# Substitutions in a minibinder against a LytTR-type domain

How can a helix cover a protein surface where aromatic rings lie among charged and polar groups? Burying a ring is usually favorable, but burying a polar group costs it water, which a new partner has to replace. A largely β-strand face of the HTH LytTR-type domain-containing protein from Bacillales poses this problem for a 94-residue helical minibinder. All structures and binding outcomes here are computer predictions, not measurements.

Target sequence: MRLIASQSYLTVTRVIKWNKQHYITNEHELYLYEEKIVTKMEQFLIEDVYDITYRPFSTEFGFLYLHTNRGVFPFRTKNKPYQFIEEYKGLRKNNE

Starting binder: SEESKDAVEELYRLLATTIEYLKLSLKLLRKGASAAKLRGHYERLQRLFATFQEAAVRDAPLVSAEEARKLSEEAAELEAGIARFGRKVAAVEQ

Predicted structure:
Amino acid sequence: MRLIASQSYLTVTRVIKWNKQHYITNEHELYLYEEKIVTKMEQFLIEDVYDITYRPFSTEFGFLYLHTNRGVFPFRTKNKPYQFIEEYKGLRKNNE
Amino acid sequence: SEESKDAVEELYRLLATTIEYLKLSLKLLRKGASAAKLRGHYERLQRLFATFQEAAVRDAPLVSAEEARKLSEEAAELEAGIARFGRKVAAVEQ
Repeated sequence: MRLIASQSYLTVTRVIKWNKQHYITNEHELYLYEEKIVTKMEQFLIEDVYDITYRPFSTEFGFLYLHTNRGVFPFRTKNKPYQFIEEYKGLRKNNE
Repeated sequence: SEESKDAVEELYRLLATTIEYLKLSLKLLRKGASAAKLRGHYERLQRLFATFQEAAVRDAPLVSAEEARKLSEEAAELEAGIARFGRKVAAVEQ
């Protein structure tokens, strides 16, 4: 199985330690394969991913959205995921 | 302030999620999804929009008049789009 592209994304978790709030940021990867997209939590068959969009929120981050048969899944990204989206679009064109 | 920036950012994020869900819903309509699936999408869109409206009311003191106007304009367009989708769903159900 060949990795075609990857895209880093962040999760932010609020944790209470010693009666104070702390924010923990973890970095994860979206992996694009010919037949699927793999996230930290789950996998999506390419045929079940109808579109991938990106919406910037600031100069420092934005959200990538997977449009799927199970709904819309947001992924916070620090870099613009245009290469990941272009590779995905190439797969969809070839599989039509 | 930090609270004001967080509130505005949250409101735009709620709108954006609803907009993306409407885009998905319209795509499913074009692809011939079942009436039941489309109805479920419409109901979810209504709930997503209501969540935005509740947050906008709650956070109104943290949002400037200019920001409120921009959010209101985008929200009105989104509300109309959701209503149009709902009418298409009703047509499919008949």

Each trial alters the running best, initially the starting binder, and is compared with it. Substituted positions always belong to the binder.

## Trial 1: L to F at position 24

L24, in helix 1, rests against target Y50, H67, G71 and V72. True or false: F is expected to impair recognition?

Prediction: True, and severely. The variant has no reliable placement on the target, perhaps because the ring is too bulky for this site. L24 stays.

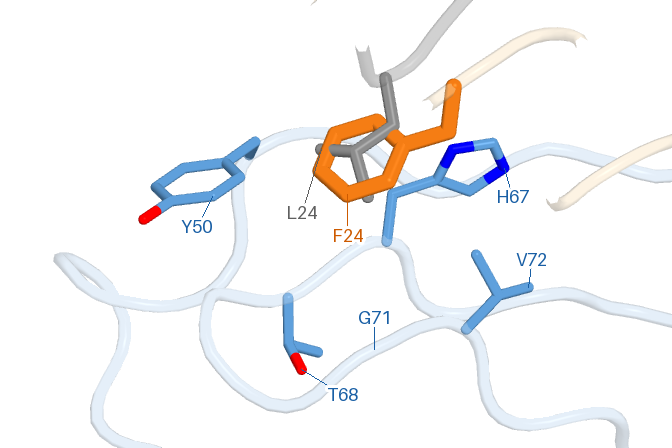
L to F at position 24, with the old side chain gray, the new one orange, and target Y50, H67, T68, G71 and V72 blue. Here and below, any dashes link polar atoms that lie close in one sampled model; the discussion ignores those that don't recur across predictions.

## Trial 2: D to E at position 6, L to M at position 48

Neither D6 in helix 1 nor L48 in helix 2 touches the target consistently. Would dropping this pair mean missing a better predicted binder?

Prediction: Yes, modelled binding improves, and both substitutions carry forward. E6 grazes target Y23, M48 makes no lasting contact, and binder T17 gains packing and a hydrogen bond with target Y65. The helix may sit a little differently, but neither substitution can be credited alone.

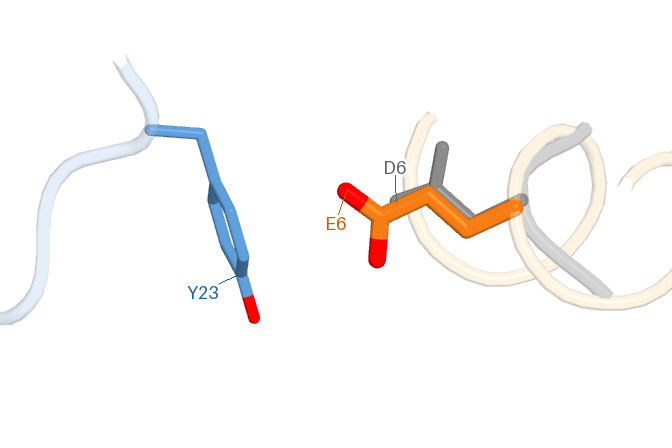
D to E at position 6 near target Y23, with the old binder overlaid on the new pose.

## Trial 3: E to I at position 74

E74, in helix 3, forms a salt bridge with target R55. Does I make a weaker or stronger predicted partner?

Prediction: Much weaker, it appears. I74 has no stable target contact, and losing a countercharge for target R55 is a plausible cause. E74 stays.

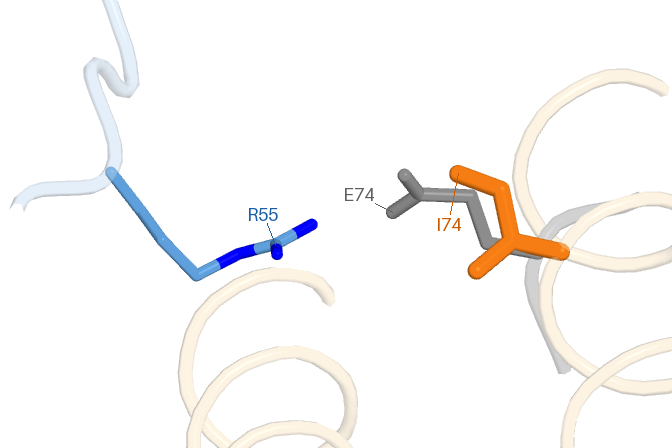
E to I at position 74 near target R55.

## Trial 4: R to M at position 13, L to V at position 24

In helix 1, R13 lies against target F63, while L24 meets target Y50, H67, G71 and V72. Is this variant predicted to be the better binder?

Prediction: No, far worse, and it is set aside. No dependable bound arrangement emerges. The shorter V may underfill its site, though the loss of R13 could also matter.

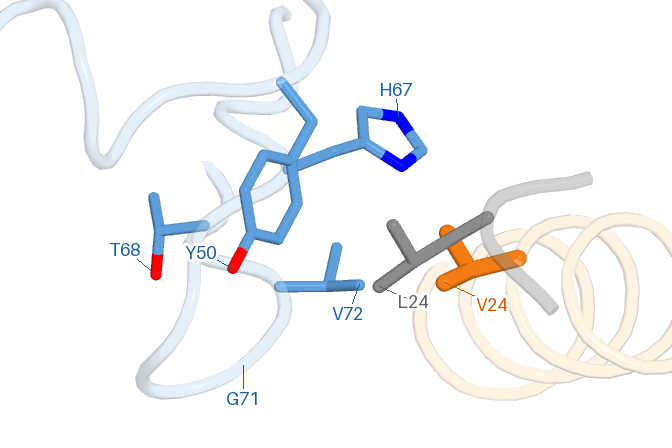
L to V at position 24 with target Y50, H67, T68, G71 and V72.

## Trial 5: A to F at position 16

A16, in helix 1, touches target R55. Does F hold the target more firmly in the model than the running best does?

Prediction: No, about as firmly, so A16 stays. F16 reaches target F57 and F63 as well as R55. There seems to be room for a ring, but the added contacts bring no clear benefit.

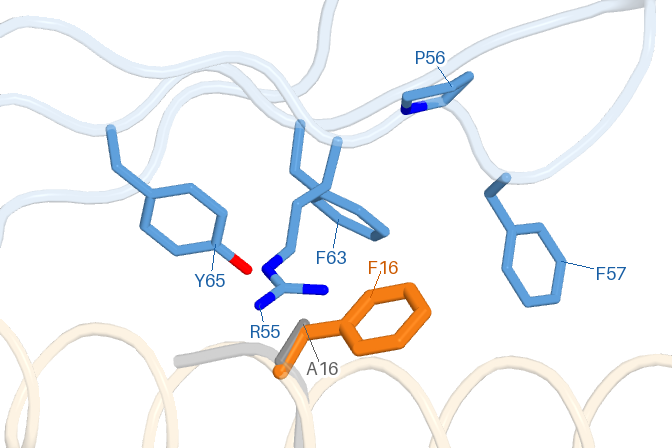
A to F at position 16 with target R55, P56, F57, F63 and Y65.

## Trial 6: L to I at position 24

L24 nestles among target Y50, H67, G71 and V72. True or false: its isomer I is expected to impair recognition?

Prediction: True, greatly, and L24 stays. The variant finds no convincing position on the target. Since I matches L in size but branches nearer the backbone, shape probably matters here as well as hydrophobicity.

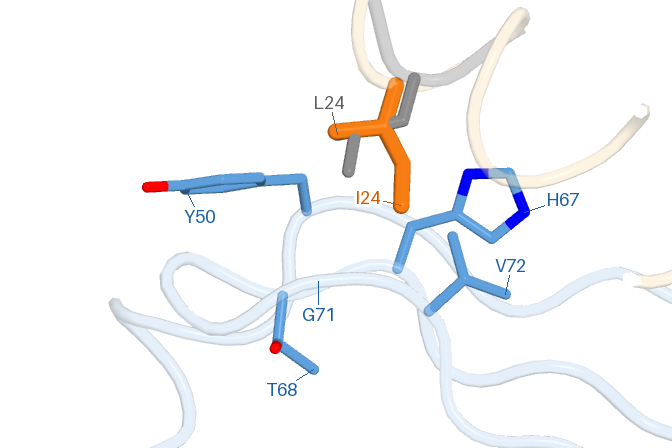
L to I at position 24, overlaid on the earlier pose with target Y50, H67, T68, G71 and V72.

## Trial 7: E to F at position 20

E20, in helix 1, hydrogen-bonds to target T53 and H67, forms a salt bridge with R55, and lies against R55, Y65 and H67. Would skipping F mean missing a better predicted binder?

Prediction: No, computed binding falls sharply, so E20 stays. The binder sits differently, with F20 against target Y50 and H67. The likely reason is that a nonpolar ring cannot replace the carboxylate's polar network.

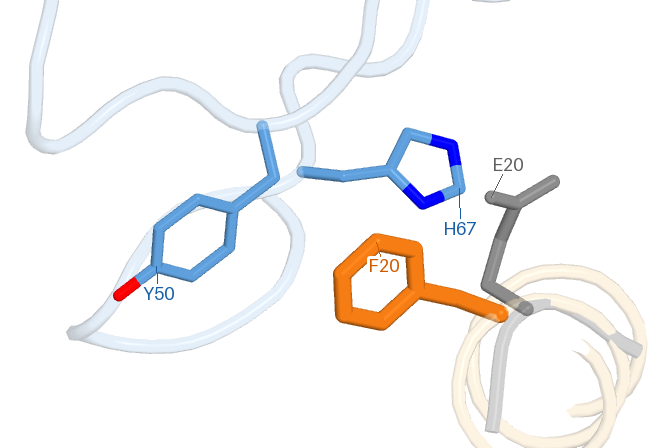
E to F at position 20 near target Y50 and H67, with the old binder overlaid on the new pose.

## Trial 8: E to D at position 9, K to H at position 23

In helix 1, E9 touches target F61 and pairs with R76, while K23 sits near the like charge of target R55. Is the variant a weaker or stronger predicted partner?

Prediction: Far weaker, and neither substitution is kept. With no trustworthy bound structure, the cause is uncertain. D may be too short to reach target R76, or H may fit poorly.

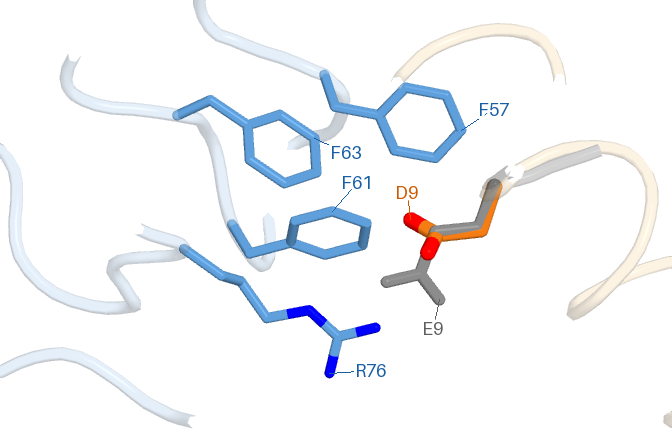
E to D at position 9, overlaid on the earlier pose with target F57, F61, F63 and R76.

## Trial 9: R to D at position 13, E to A at position 20

R13 leans on target F63, and E20 engages target T53, R55, Y65 and H67. Is this variant predicted to bind better?

Prediction: No, much worse, and the running best stands. The binder cannot be placed with confidence. Losing the E20 carboxylate may be enough to explain this, as trial 7 suggests, but reversing the charge at position 13 could contribute.

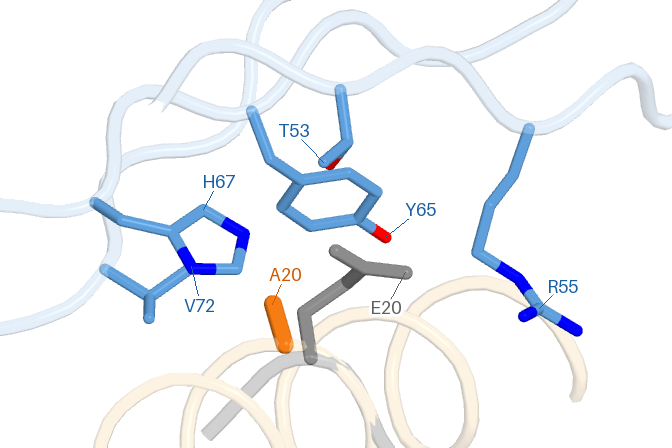
E to A at position 20, overlaid on the earlier pose with target T53, R55, Y65, H67 and V72.

## Trial 10: K to F at position 27

K27, in helix 1, hydrogen-bonds to the backbone of target Y50. Is F expected to leave the target more firmly bound?

Prediction: Yes, more firmly, and F27 joins the running best. Its ring lies against target Y50. Aromatic packing plausibly outweighs a hydrogen bond that must compete with water.

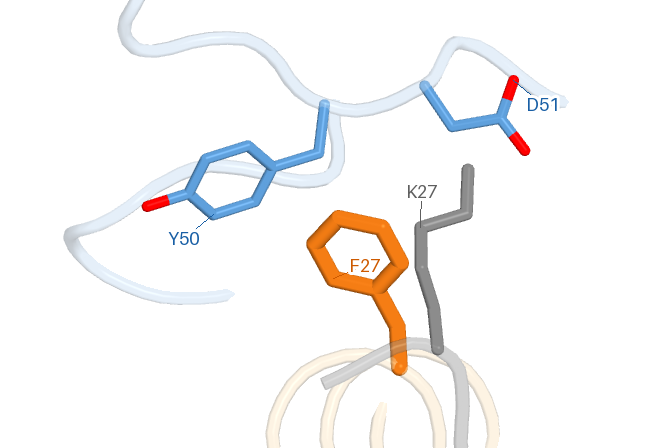
K to F at position 27 with target Y50 and D51.

## Trial 11: L to E at position 24, E to D at position 74

L24 now contacts target Y50, G71 and V72, while E74 only brushes target R55. True or false: this pair is expected to impair recognition?

Prediction: True, by a wide margin, so both are discarded. No reliable complex emerges. A charge in the largely nonpolar site of L24 is the likelier cause, although D74 is not tested alone.

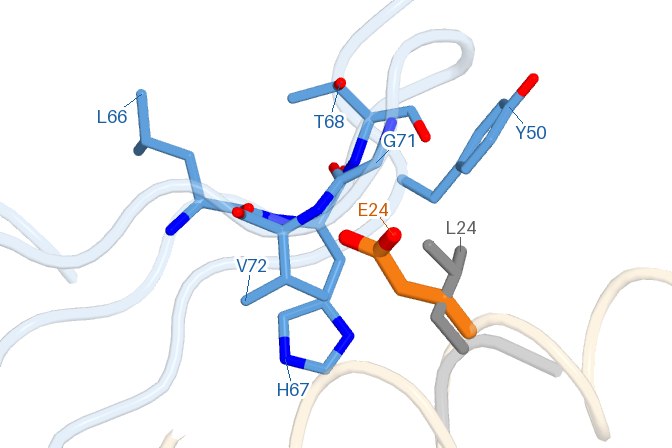
L to E at position 24, overlaid on the earlier pose with target Y50, L66, H67, T68, G71 and V72.

## Trial 12: E to L at position 9

E9 touches target F57 and F61 and forms a salt bridge with R76. Would leaving out L mean missing a better predicted binder?

Prediction: No, modelled binding is about the same, and L is not adopted. L9 contacts target F57, F63 and R76, so nonpolar packing may roughly repay the lost salt bridge.

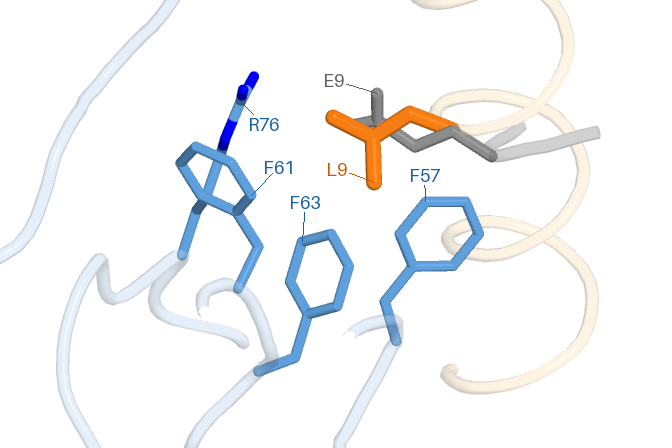
E to L at position 9 with target F57, F61, F63 and R76.

## Trial 13: E to V at position 9

E9 again lies against target F57 and F61, paired with R76. Does V make a weaker or stronger predicted partner?

Prediction: Stronger, it appears, and V9 carries forward. It meets target F57, F61 and F63 together. Binder E2 gains contact with target Y23, binder E6 pairs with target R76, and binder Y12 hydrogen-bonds to target R55. Compact, β-branched V may fit the aromatic cluster better than L, while E6 takes over the salt bridge.

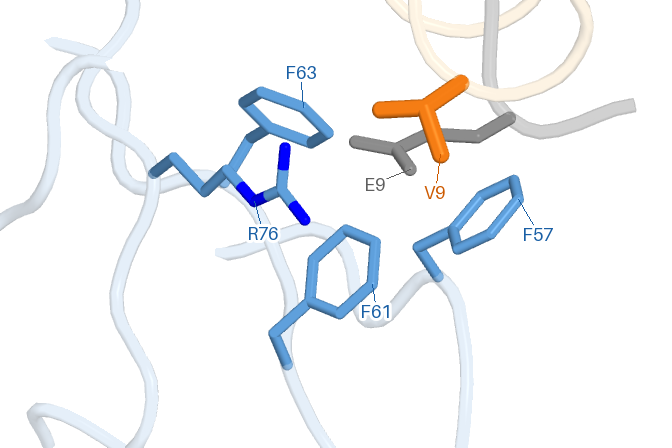
E to V at position 9 with target F57, F61, F63 and R76.

## Trial 14: E to I at position 6, A to S at position 16

E6 touches target Y23 and pairs with R76, while A16 rests on target R55. Is this variant predicted to be the better binder?

Prediction: No, comparable, and neither substitution is kept. I6 still touches target Y23 but has no salt bridge, and S16 hydrogen-bonds to target R55 and Y65. Binder E2 loses target Y23, and binder V9 loses target F63. Gains and losses may cancel.

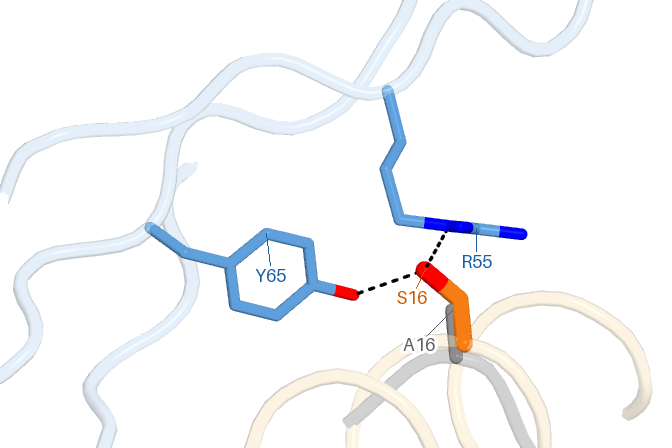
A to S at position 16 with target R55 and Y65.

## Trial 15: T to V at position 17, L to E at position 28

In helix 1, T17 meets target Y65 through packing and hydrogen bonding, while L28 skims target Y50. Is the variant expected to hold the target more firmly?

Prediction: No, less firmly, so the running best stands. V17 keeps only the packing, and E28 lightly touches target Y50, T68 and N69. Binder E6 loses its salt bridge, and binder V9 and I19 lose target F63 and R55, respectively. Removing the T17 hydroxyl may be responsible, but E28 could share the blame.

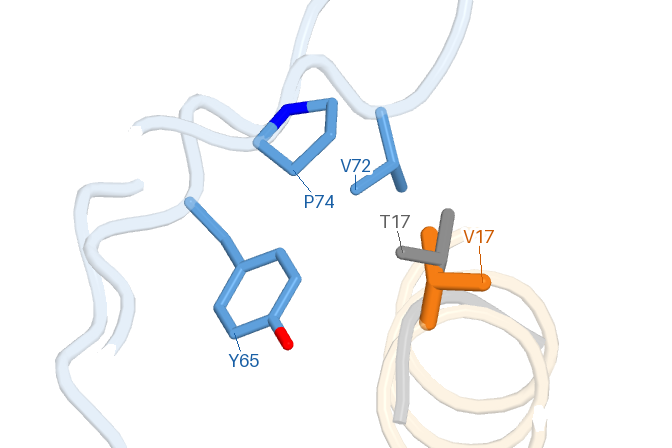
T to V at position 17 with target Y65, V72 and P74.

## Trial 16: Y to F at position 21

Y21, in helix 1, covers target G71 and V72. True or false: F is expected to impair recognition?

Prediction: False, recognition holds steady, and Y21 stays. F21 makes the same contacts, suggesting that the hydroxyl adds little.

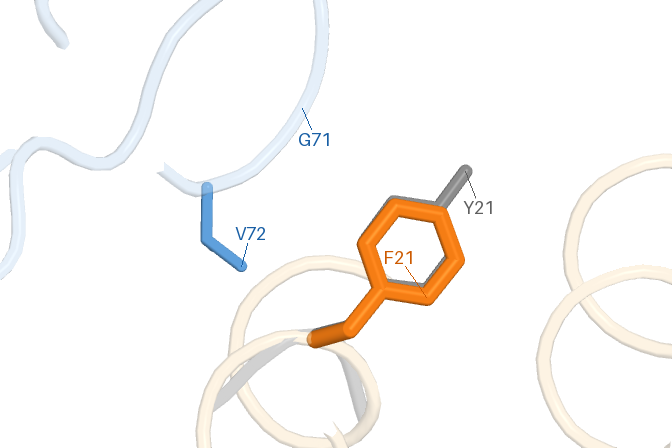
Y to F at position 21 with target G71 and V72.

## Trial 17: V to I at position 9

V9 sits among target F57, F61 and F63. Would passing over I mean missing a better predicted binder?

Prediction: No, computed binding is similar, so V9 stays. I9 touches target F57, F61 and R76. The cluster seems to accept either β-branched hydrophobic residue.

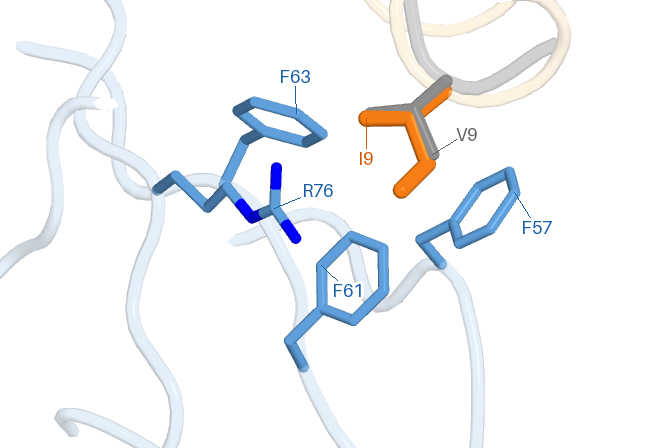
V to I at position 9 with target F57, F61, F63 and R76.

## Trial 18: E to Q at position 2

E2, at the start of helix 1, lies against target Y23. Does Q make a weaker or stronger predicted partner?

Prediction: Apparently neither, and E2 stays. Q2 keeps the contact, and binder E3 gains a hydrogen bond to target Q21. Charge at position 2 seems to matter little.

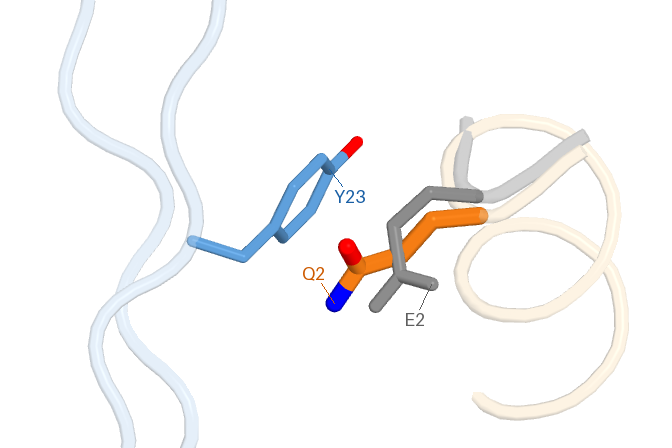
E to Q at position 2 near target Y23.

## The overall best design

The best design comes from trial 13 and is predicted to bind far better than the start. It carries D to E at position 6, E to V at position 9, K to F at position 27 and L to M at position 48.

Final binder: SEESKEAVVELYRLLATTIEYLKLSLFLLRKGASAAKLRGHYERLQRMFATFQEAAVRDAPLVSAEEARKLSEEAAELEAGIARFGRKVAAVEQ

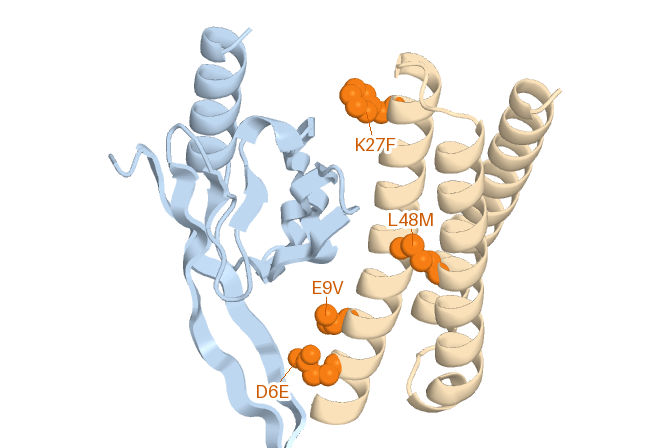
The final complex, with the target pale blue, the binder pale orange, and side chains that differ from the start as orange spheres.

## What this target wants from a binder

The predictions favor a helix 1 with a polar center between two hydrophobic patches. Toward one end, V or I at position 9 suits target F57 and F61, with binder Y12 and R13 against target F63 and binder E6 available to pair with target R76. Toward the other, L24 fits target Y50, G71 and V72, and F27 adds a ring against that same Y50. In the center, the predictions favor E20 for its bonds to target T53, R55 and H67, and possibly the T17 hydroxyl for target Y65. E74 in helix 3 is also worth keeping, although its contact with target R55 fades in later designs.

Positions 2, 16 and 21 appear tolerant of the residues tried. The clearest changes to avoid, judging by predicted binding, are F or I at position 24, F at position 20 and I at position 74. V or E at position 24, A at position 20, D at position 9 and replacements of R13 also warrant caution, though each fares poorly alongside a second substitution and is never tested alone.